# Mutating a nanobody against a bacterial VOC domain-containing protein

Target sequence: MQIGHIELFVTDTAQARQFYEDVLGLEVTAVQGNGQFIWLKLADTEILLRPGLESPFISAYDQATAGLVLYTDNIDQTARTLARRGLKFQVNDGDDDCLTFTDPDGHWFQLVNPEDH

Starting nanobody, numbered sequentially along the chain: QVQLVESGGGLVQPGRSLRLSCAASGYPVSKRRMAWYRQAPGKQRELVASIKKSGTTKYADSVKGRFTISRDNGKNTVYLQMNSLKPEDTAVYYCNVGSYRYWGQGTQVTVSS

Predicted structure:
Amino acid sequence: MQIGHIELFVTDTAQARQFYEDVLGLEVTAVQGNGQFIWLKLADTEILLRPGLESPFISAYDQATAGLVLYTDNIDQTARTLARRGLKFQVNDGDDDCLTFTDPDGHWFQLVNPEDH
Amino acid sequence: QVQLVESGGGLVQPGRSLRLSCAASGYPVSKRRMAWYRQAPGKQRELVASIKKSGTTKYADSVKGRFTISRDNGKNTVYLQMNSLKPEDTAVYYCNVGSYRYWGQGTQVTVSS
Repeated sequence: MQIGHIELFVTDTAQARQFYEDVLGLEVTAVQGNGQFIWLKLADTEILLRPGLESPFISAYDQATAGLVLYTDNIDQTARTLARRGLKFQVNDGDDDCLTFTDPDGHWFQLVNPEDH
Repeated sequence: QVQLVESGGGLVQPGRSLRLSCAASGYPVSKRRMAWYRQAPGKQRELVASIKKSGTTKYADSVKGRFTISRDNGKNTVYLQMNSLKPEDTAVYYCNVGSYRYWGQGTQVTVSS
């Protein structure tokens, strides 16, 4: 078996789309359900943004119930680009080589150079 | 399957030295970032030292000049040499491989008179 796509449940699909499209730079490939279901592409992976309930706040990456690890070959340039677009990285453990962040709904991500992972 | 086993912790007097070891199986320590973190009771976990694939090292300010991270690729092991230990170094020390990917169980270091 394999992962077919990832579904992210969000409280405001239009707000979430702004984050994934404008900040993370993902391509929107389809819009369905009167704008409430938004398909995004991240390289070879499809992501569906869809309506969901507000989740409890989790204050750190390794306390979350799920996390997505994003690979980049140029972590410094990628981090600068995302920060310029408004992404706020959370540094954990005083370790500024481990870059984590959330989307507006608190879905956790880690940005990593695959050579270090 | 990847396993990390920390050892070398214990109770020591201030000013003494300890050497922590993190023996890895199922994963080459030469090919990833390795790090030591520590967590004292009631405190947040903090980075102590890291070493990248390139050999570049980084240290917390509180341990610079006293602690040294190194690795032995032949033994697939990462070390933390801890000199001039202080009571403030008392913590559980954790080995990590791959930027939060694999964790050891931790080894207790206690520095007290």

All structures and binding effects described here are computed predictions, not measurements.

## Round 1: G98K and Y100T

Checked in silico, G98K with Y100T looks like a large downgrade from the starting design, our template. In the binder's CDR3, Y100 hydrogen-bonds to target D93 and rests against C98, while G98 grazes target D116 and H117. The variant cannot be placed reliably, so any explanation is an inference: threonine may be too short to replace the ring, or lysine may crowd a space suited to glycine.

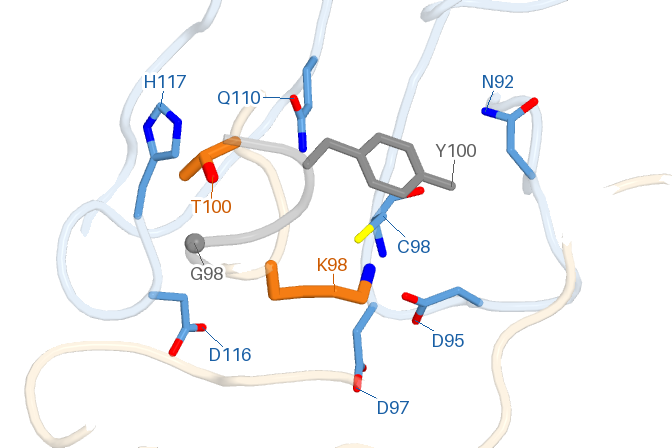
G98K and Y100T overlaid on the template's pose near target C98, D116 and H117, with old side chains gray, new ones orange and target residues blue. Throughout, dashed lines are the polar contacts of just the one model drawn; the description keeps to bonds found in a majority of the models.

## Round 2: T57L and S99R

Bearing T57L and S99R, the binder is predicted to bind much less strongly. Binder T57, in CDR2, has no lasting contact, whereas S99 in CDR3 makes a backbone hydrogen bond to target Q110. No dependable complex emerges. A bulky arginine may displace that backbone, though the two mutations are not tested separately.

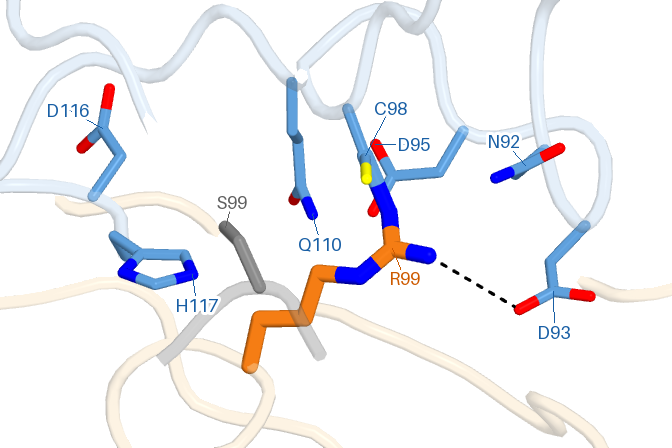
S99R near target C98, Q110 and D116.

## Round 3: R32S and R33D

For the R32S and R33D variant, predicted affinity declines sharply. In the template's CDR1, R32 lies against target D116 and H117 and hydrogen-bonds to the H117 backbone, while R33 forms a salt bridge with target D95. The new binding mode is uncertain, but removing two positive charges and adding a negative one plausibly suits this acidic surface poorly.

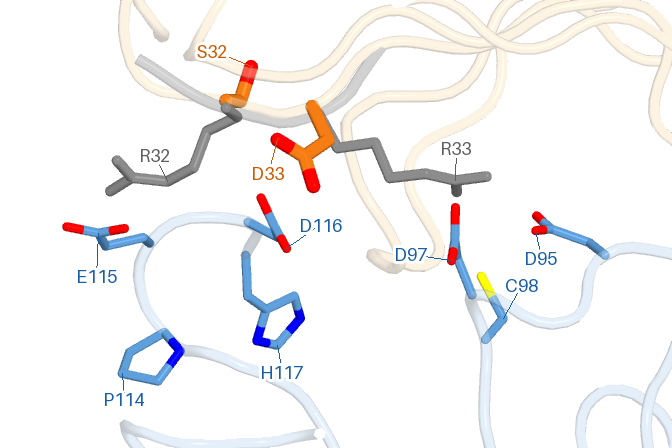
R32S and R33D overlaid on the template's pose near target D95, D116 and H117.

## Round 4: K31E and K52R

With K31E and K52R, the binder is expected to bind about as strongly as the template, which is kept. Binder position 31 only brushes target E115 with either charge. In CDR2, R52 turns lysine's glancing contacts with target D97 and D116 into salt bridges. These may add little, or a glutamate near E115 may cancel their benefit.

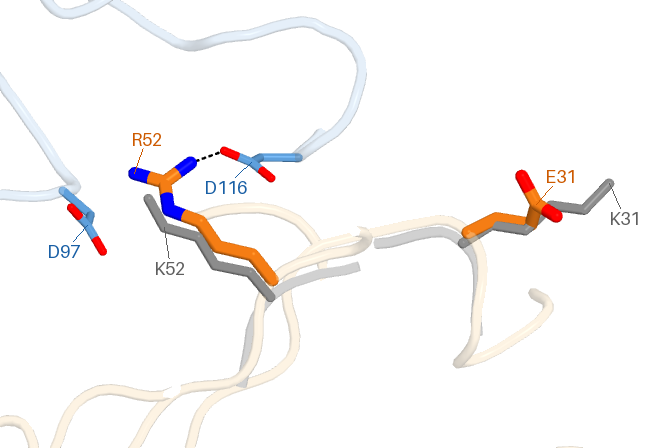
K31E and K52R with target D97 and D116.

## Round 5: K58N, S99H and Y100Q

In silico, K58N, S99H and Y100Q together look like a major downgrade. Asparagine removes the charge that binder K58 uses to pair with target D96 and D97. The CDR3 mutations enlarge the residue bonded to target Q110 and remove the ring that meets D93 and C98. With no trustworthy pose, these possible costs cannot be separated.

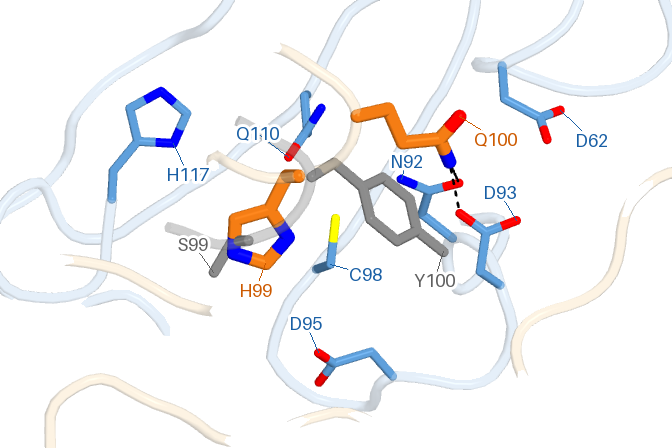
S99H and Y100Q near target D93, C98 and Q110.

## Round 6: P28T and S50Y

Bearing P28T and S50Y, the binder is predicted to bind more strongly. Binder position 28 makes no steady contact before or after. In CDR2, S50 makes none either, but the larger tyrosine reaches target D97 and packs against it, making S50Y the likelier contributor.

Nearby, binder K52 and K53 gain salt bridges to target D97 and E115, respectively. Binder K58 loses its bridge to D97, and framework Y37 loses its packing against target D95. Both mutations enter the template.

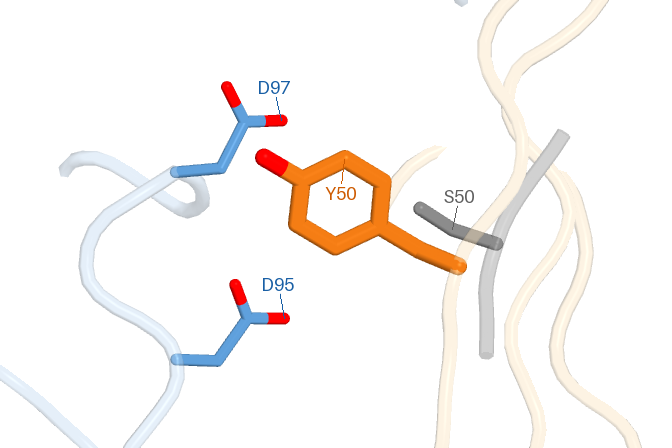
S50Y beside target D95 and D97.

## Round 7: Y50S and G98K

For the Y50S and G98K variant, computed affinity falls steeply. Restoring serine removes the binder's ring from target D97, and lysine again replaces the glycine near target D116 and H117. The model finds no convincing arrangement. Because the starting design docks with S50, crowding by K98 is the stronger suspect.

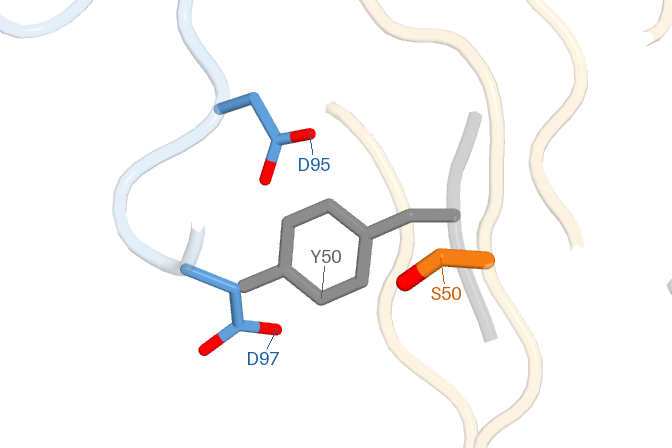
Y50S beside target D95 and D97.

## Round 8: V29T, R32P and T57I

With V29T, R32P and T57I, the binder is expected to bind more strongly than the template. Binder V29 has no steady contact, but threonine, similar in size and carrying a hydroxyl, packs against target H117 and hydrogen-bonds to its backbone. P32 gives up arginine's packing against target D116 and H117 and only skims E115 and D116. Binder position 57 stays out of contact.

Binder R33 gains a backbone hydrogen bond to target D116 and K52 gains packing there, while K53 loses its salt bridge to target E115. Proline may hold CDR1 in a useful shape, although its effect is not isolated. All three mutations carry forward.

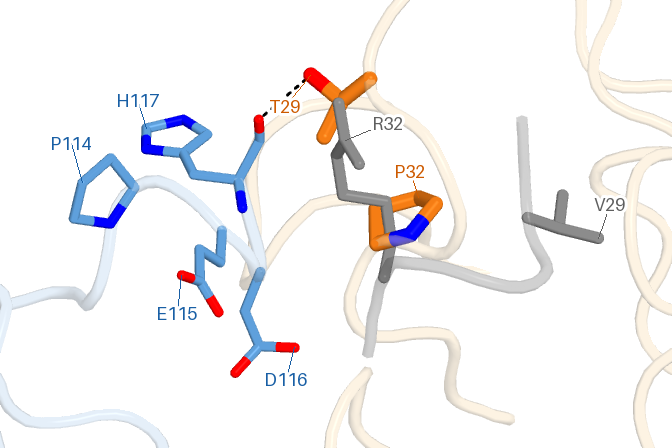
V29T and R32P near target E115, D116 and H117.

## Round 9: P32R and R33K

Checked computationally, P32R with R33K looks like a large downgrade. Binder R32 recovers its packing against target D116 and H117. K33 keeps the salt bridges to target D95 and D97 and packs against D97, but lacks R33's backbone hydrogen bonds and packing with D116.

Binder T29 also lets go of target H117, and K52 stops packing against D116. New packing by binder Y50 on target D95 and K58 on D96 apparently cannot compensate. Keeping the salt bridges seems insufficient when the surrounding contacts come apart.

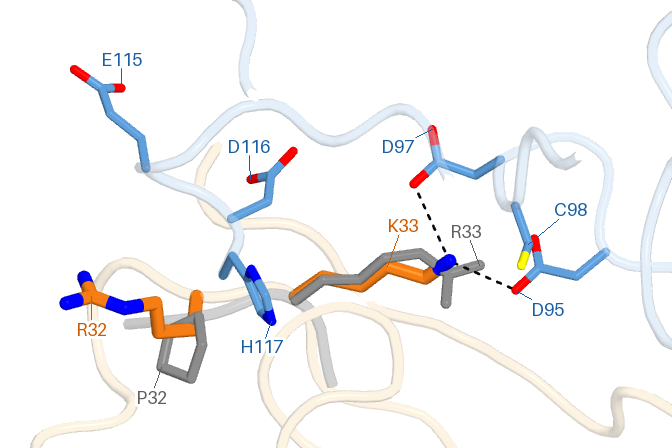
P32R and R33K near target D95, D97, D116 and H117.

## Round 10: R33G and R101Y

Bearing R33G and R101Y, the binder is predicted to bind far less strongly. Glycine deletes the side chain spanning target D95, D97 and D116. Tyrosine replaces a CDR3 arginine that lies against target H117 and hydrogen-bonds to its backbone. The variant has no reliable placement, and either loss could be responsible.

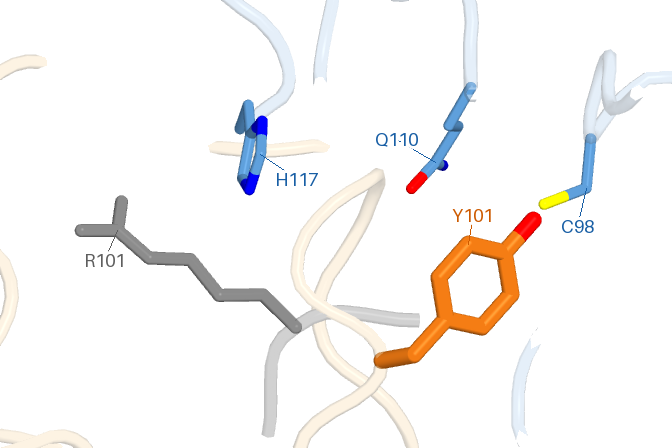
R101Y overlaid on the template's pose near target C98, Q110 and H117.

## Round 11: Y27D, P32A and Y50M

For the Y27D, P32A and Y50M variant, predicted affinity holds roughly steady. Binder D27 loses tyrosine's hydrogen bond to the target H117 backbone, and T29 also disengages from H117. Meanwhile, A32 packs against target D116, perhaps offsetting those losses. M50 keeps the packing against target D97, suggesting that this contact needs reach more than an aromatic ring. The template is unchanged.

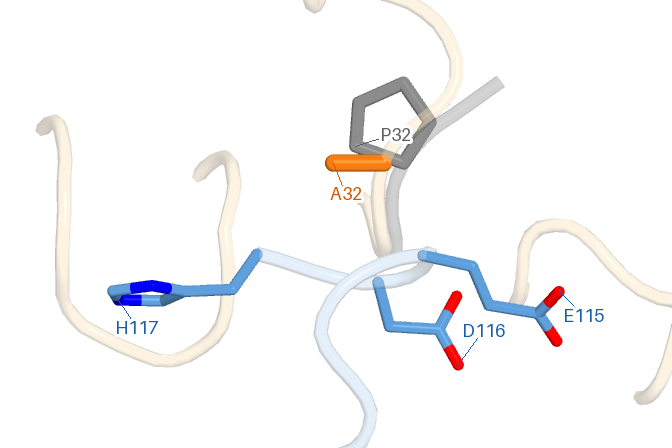
P32A near target E115, D116 and H117.

## Round 12: R33K, Y50S and G98K

With R33K, Y50S and G98K, the binder is expected to bind far more weakly than the template. The mutations replace the arginine linking target D95, D97 and D116, remove the ring on D97, and add bulk near D116 and H117. Each has already appeared in a poorly performing variant, and no credible pose is available to tell their effects apart.

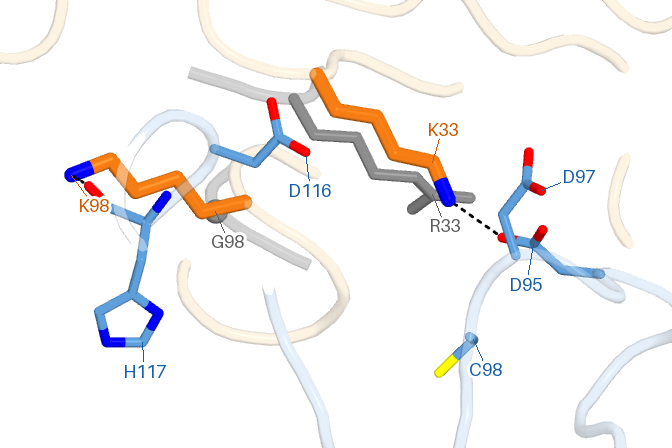
R33K and G98K near target D95, D97, D116 and H117.

## Round 13: K53Y and Y100W

In silico, K53Y with Y100W looks like a downgrade. Binder K53 packs against target E115 and makes a backbone hydrogen bond to D116, whereas Y53 holds neither. W100 keeps tyrosine's packing against target N92 and C98 and adds Y61 and D62, but loses the hydrogen bonds to D93 and the N92 backbone.

Binder K52 gains a salt bridge to target D116, yet Y27 and T29 both release target H117. The losses along target E115 to H117 may outweigh the larger ring's extra packing.

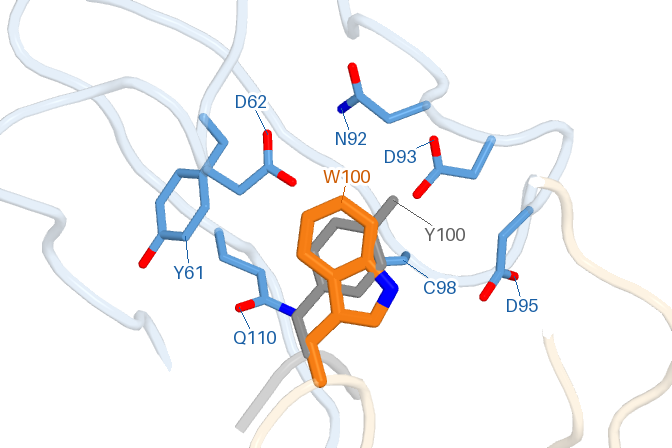
Y100W among target Y61, D62, N92, D93 and C98.

## Round 14: K53H and Y100M

Bearing K53H and Y100M, the binder is predicted to bind more strongly. Binder H53 keeps lysine's contacts and adds a hydrogen bond to target E115 and packing against D116, interactions that suit a compact polar ring. The flexible, nonpolar M100 settles against target Y61 and C98, giving up tyrosine's contacts with N92 and D93.

Tyrosine's hydrogen bonds therefore appear dispensable in this combination. The contrast with round 13 may lie at binder position 53, though neither mutation is tested alone. Both join the template.

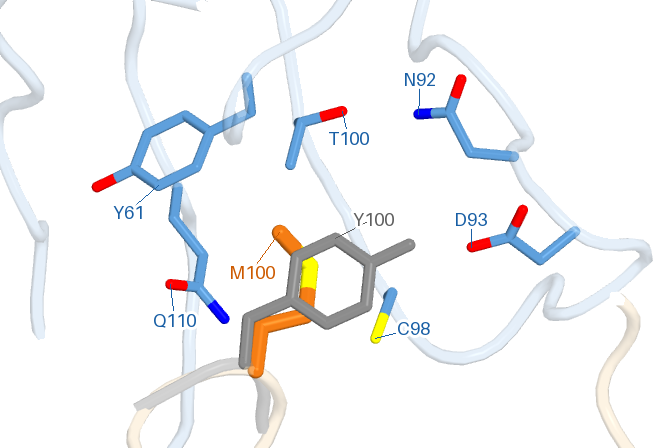
Y100M among target Y61, N92, D93 and C98.

## Round 15: Y27Q and R33N

For the Y27Q and R33N variant, modelled affinity drops greatly. In the template, Y27 both packs against and hydrogen-bonds to target H117, while R33 joins target D95, D97 and D116. The variant's pose is unresolved. Since round 11 tolerates losing Y27, the short, neutral N33 is the more probable cause.

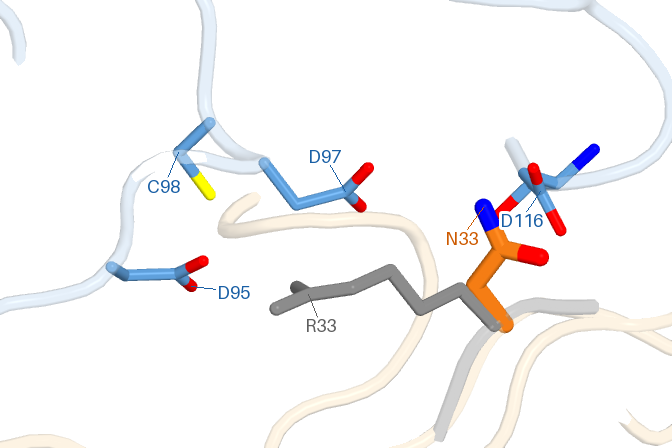
R33N overlaid on the template's pose near target D95, D97 and D116.

## Round 16: R33Y and K52D

With R33Y and K52D, the binder is expected to bind much more weakly than the template. Binder R33 forms salt bridges with target D95 and D97, and K52 with target D97 and D116. Neither replacement can supply these, and aspartate would face like charges. Poor charge matching is a reasonable explanation, although no clear complex is obtained.

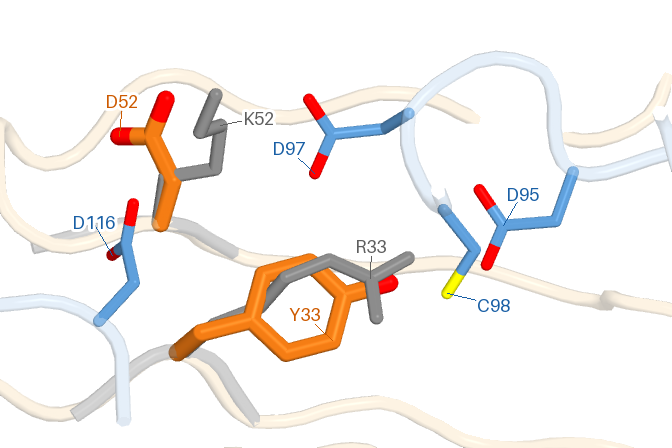
R33Y and K52D overlaid on the template's pose near target D95, D97 and D116.

## Round 17: Y27R and S99L

Checked in silico, Y27R with S99L looks like a downgrade. Binder R27 loses tyrosine's hold on target H117, and T29 no longer packs against target E115 or H117. L99 exchanges the backbone hydrogen bond to target Q110 for packing against C98, V112 and D116. That packing seems not to repay the losses, and the added positive charge finds no steady partner.

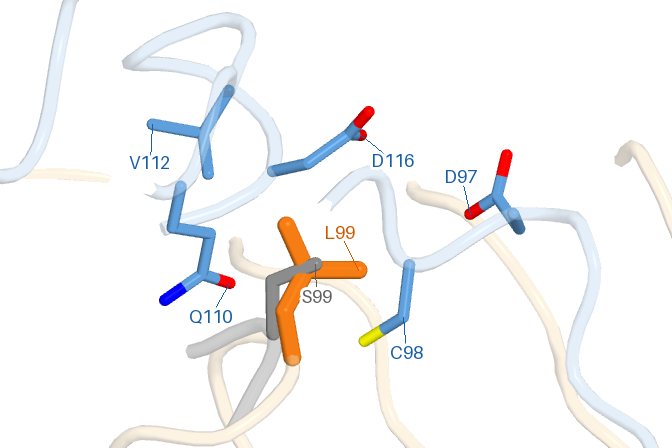
S99L among target C98, Q110, V112 and D116.

## The resulting design

The best design is the template from round 14, carrying P28T, V29T, R32P, S50Y, K53H, T57I and Y100M. It is predicted to bind far better than the starting nanobody, and its interface is modelled with moderate confidence.

Final sequence: QVQLVESGGGLVQPGRSLRLSCAASGYTTSKPRMAWYRQAPGKQRELVAYIKHSGTIKYADSVKGRFTISRDNGKNTVYLQMNSLKPEDTAVYYCNVGSMRYWGQGTQVTVSS

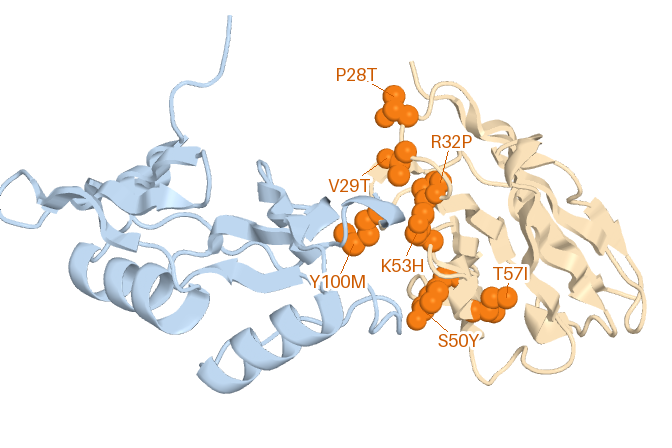
The whole final complex, with the target pale blue, the binder pale orange and side chains that differ from the start as orange spheres.

## What this target wants from a binder

The predictions favor well-placed positive charges against the target's aspartates. Binder R33 pairs with target D95 and D97 while its backbone holds D116. Binder K52 pairs with target D97 and D116, as arginine also can, and K58 pairs with target D96. The framework contributes too: R45 bridges target D62 and D93, while Y37 and L47 provide packing and hydrogen bonds at target D93 and D95.

Around these charges, the favored binder combines packing with hydrogen bonding. An aromatic Y27, a small polar T29, a compact H53 and a long R101 engage target E115 to H117. Tyrosine or methionine at binder position 50 reaches target D97, methionine at 100 meets target Y61 and C98, and S99 keeps its backbone bond to target Q110. Binder position 32 does not appear to need a charge.

The predictions argue against replacing binder R33, enlarging G98 or S99, making position 52 acidic, or trading contacts along target E115 to H117 for bulkier CDR3 side chains. Because every round combines mutations, these preferences remain inferences about individual positions.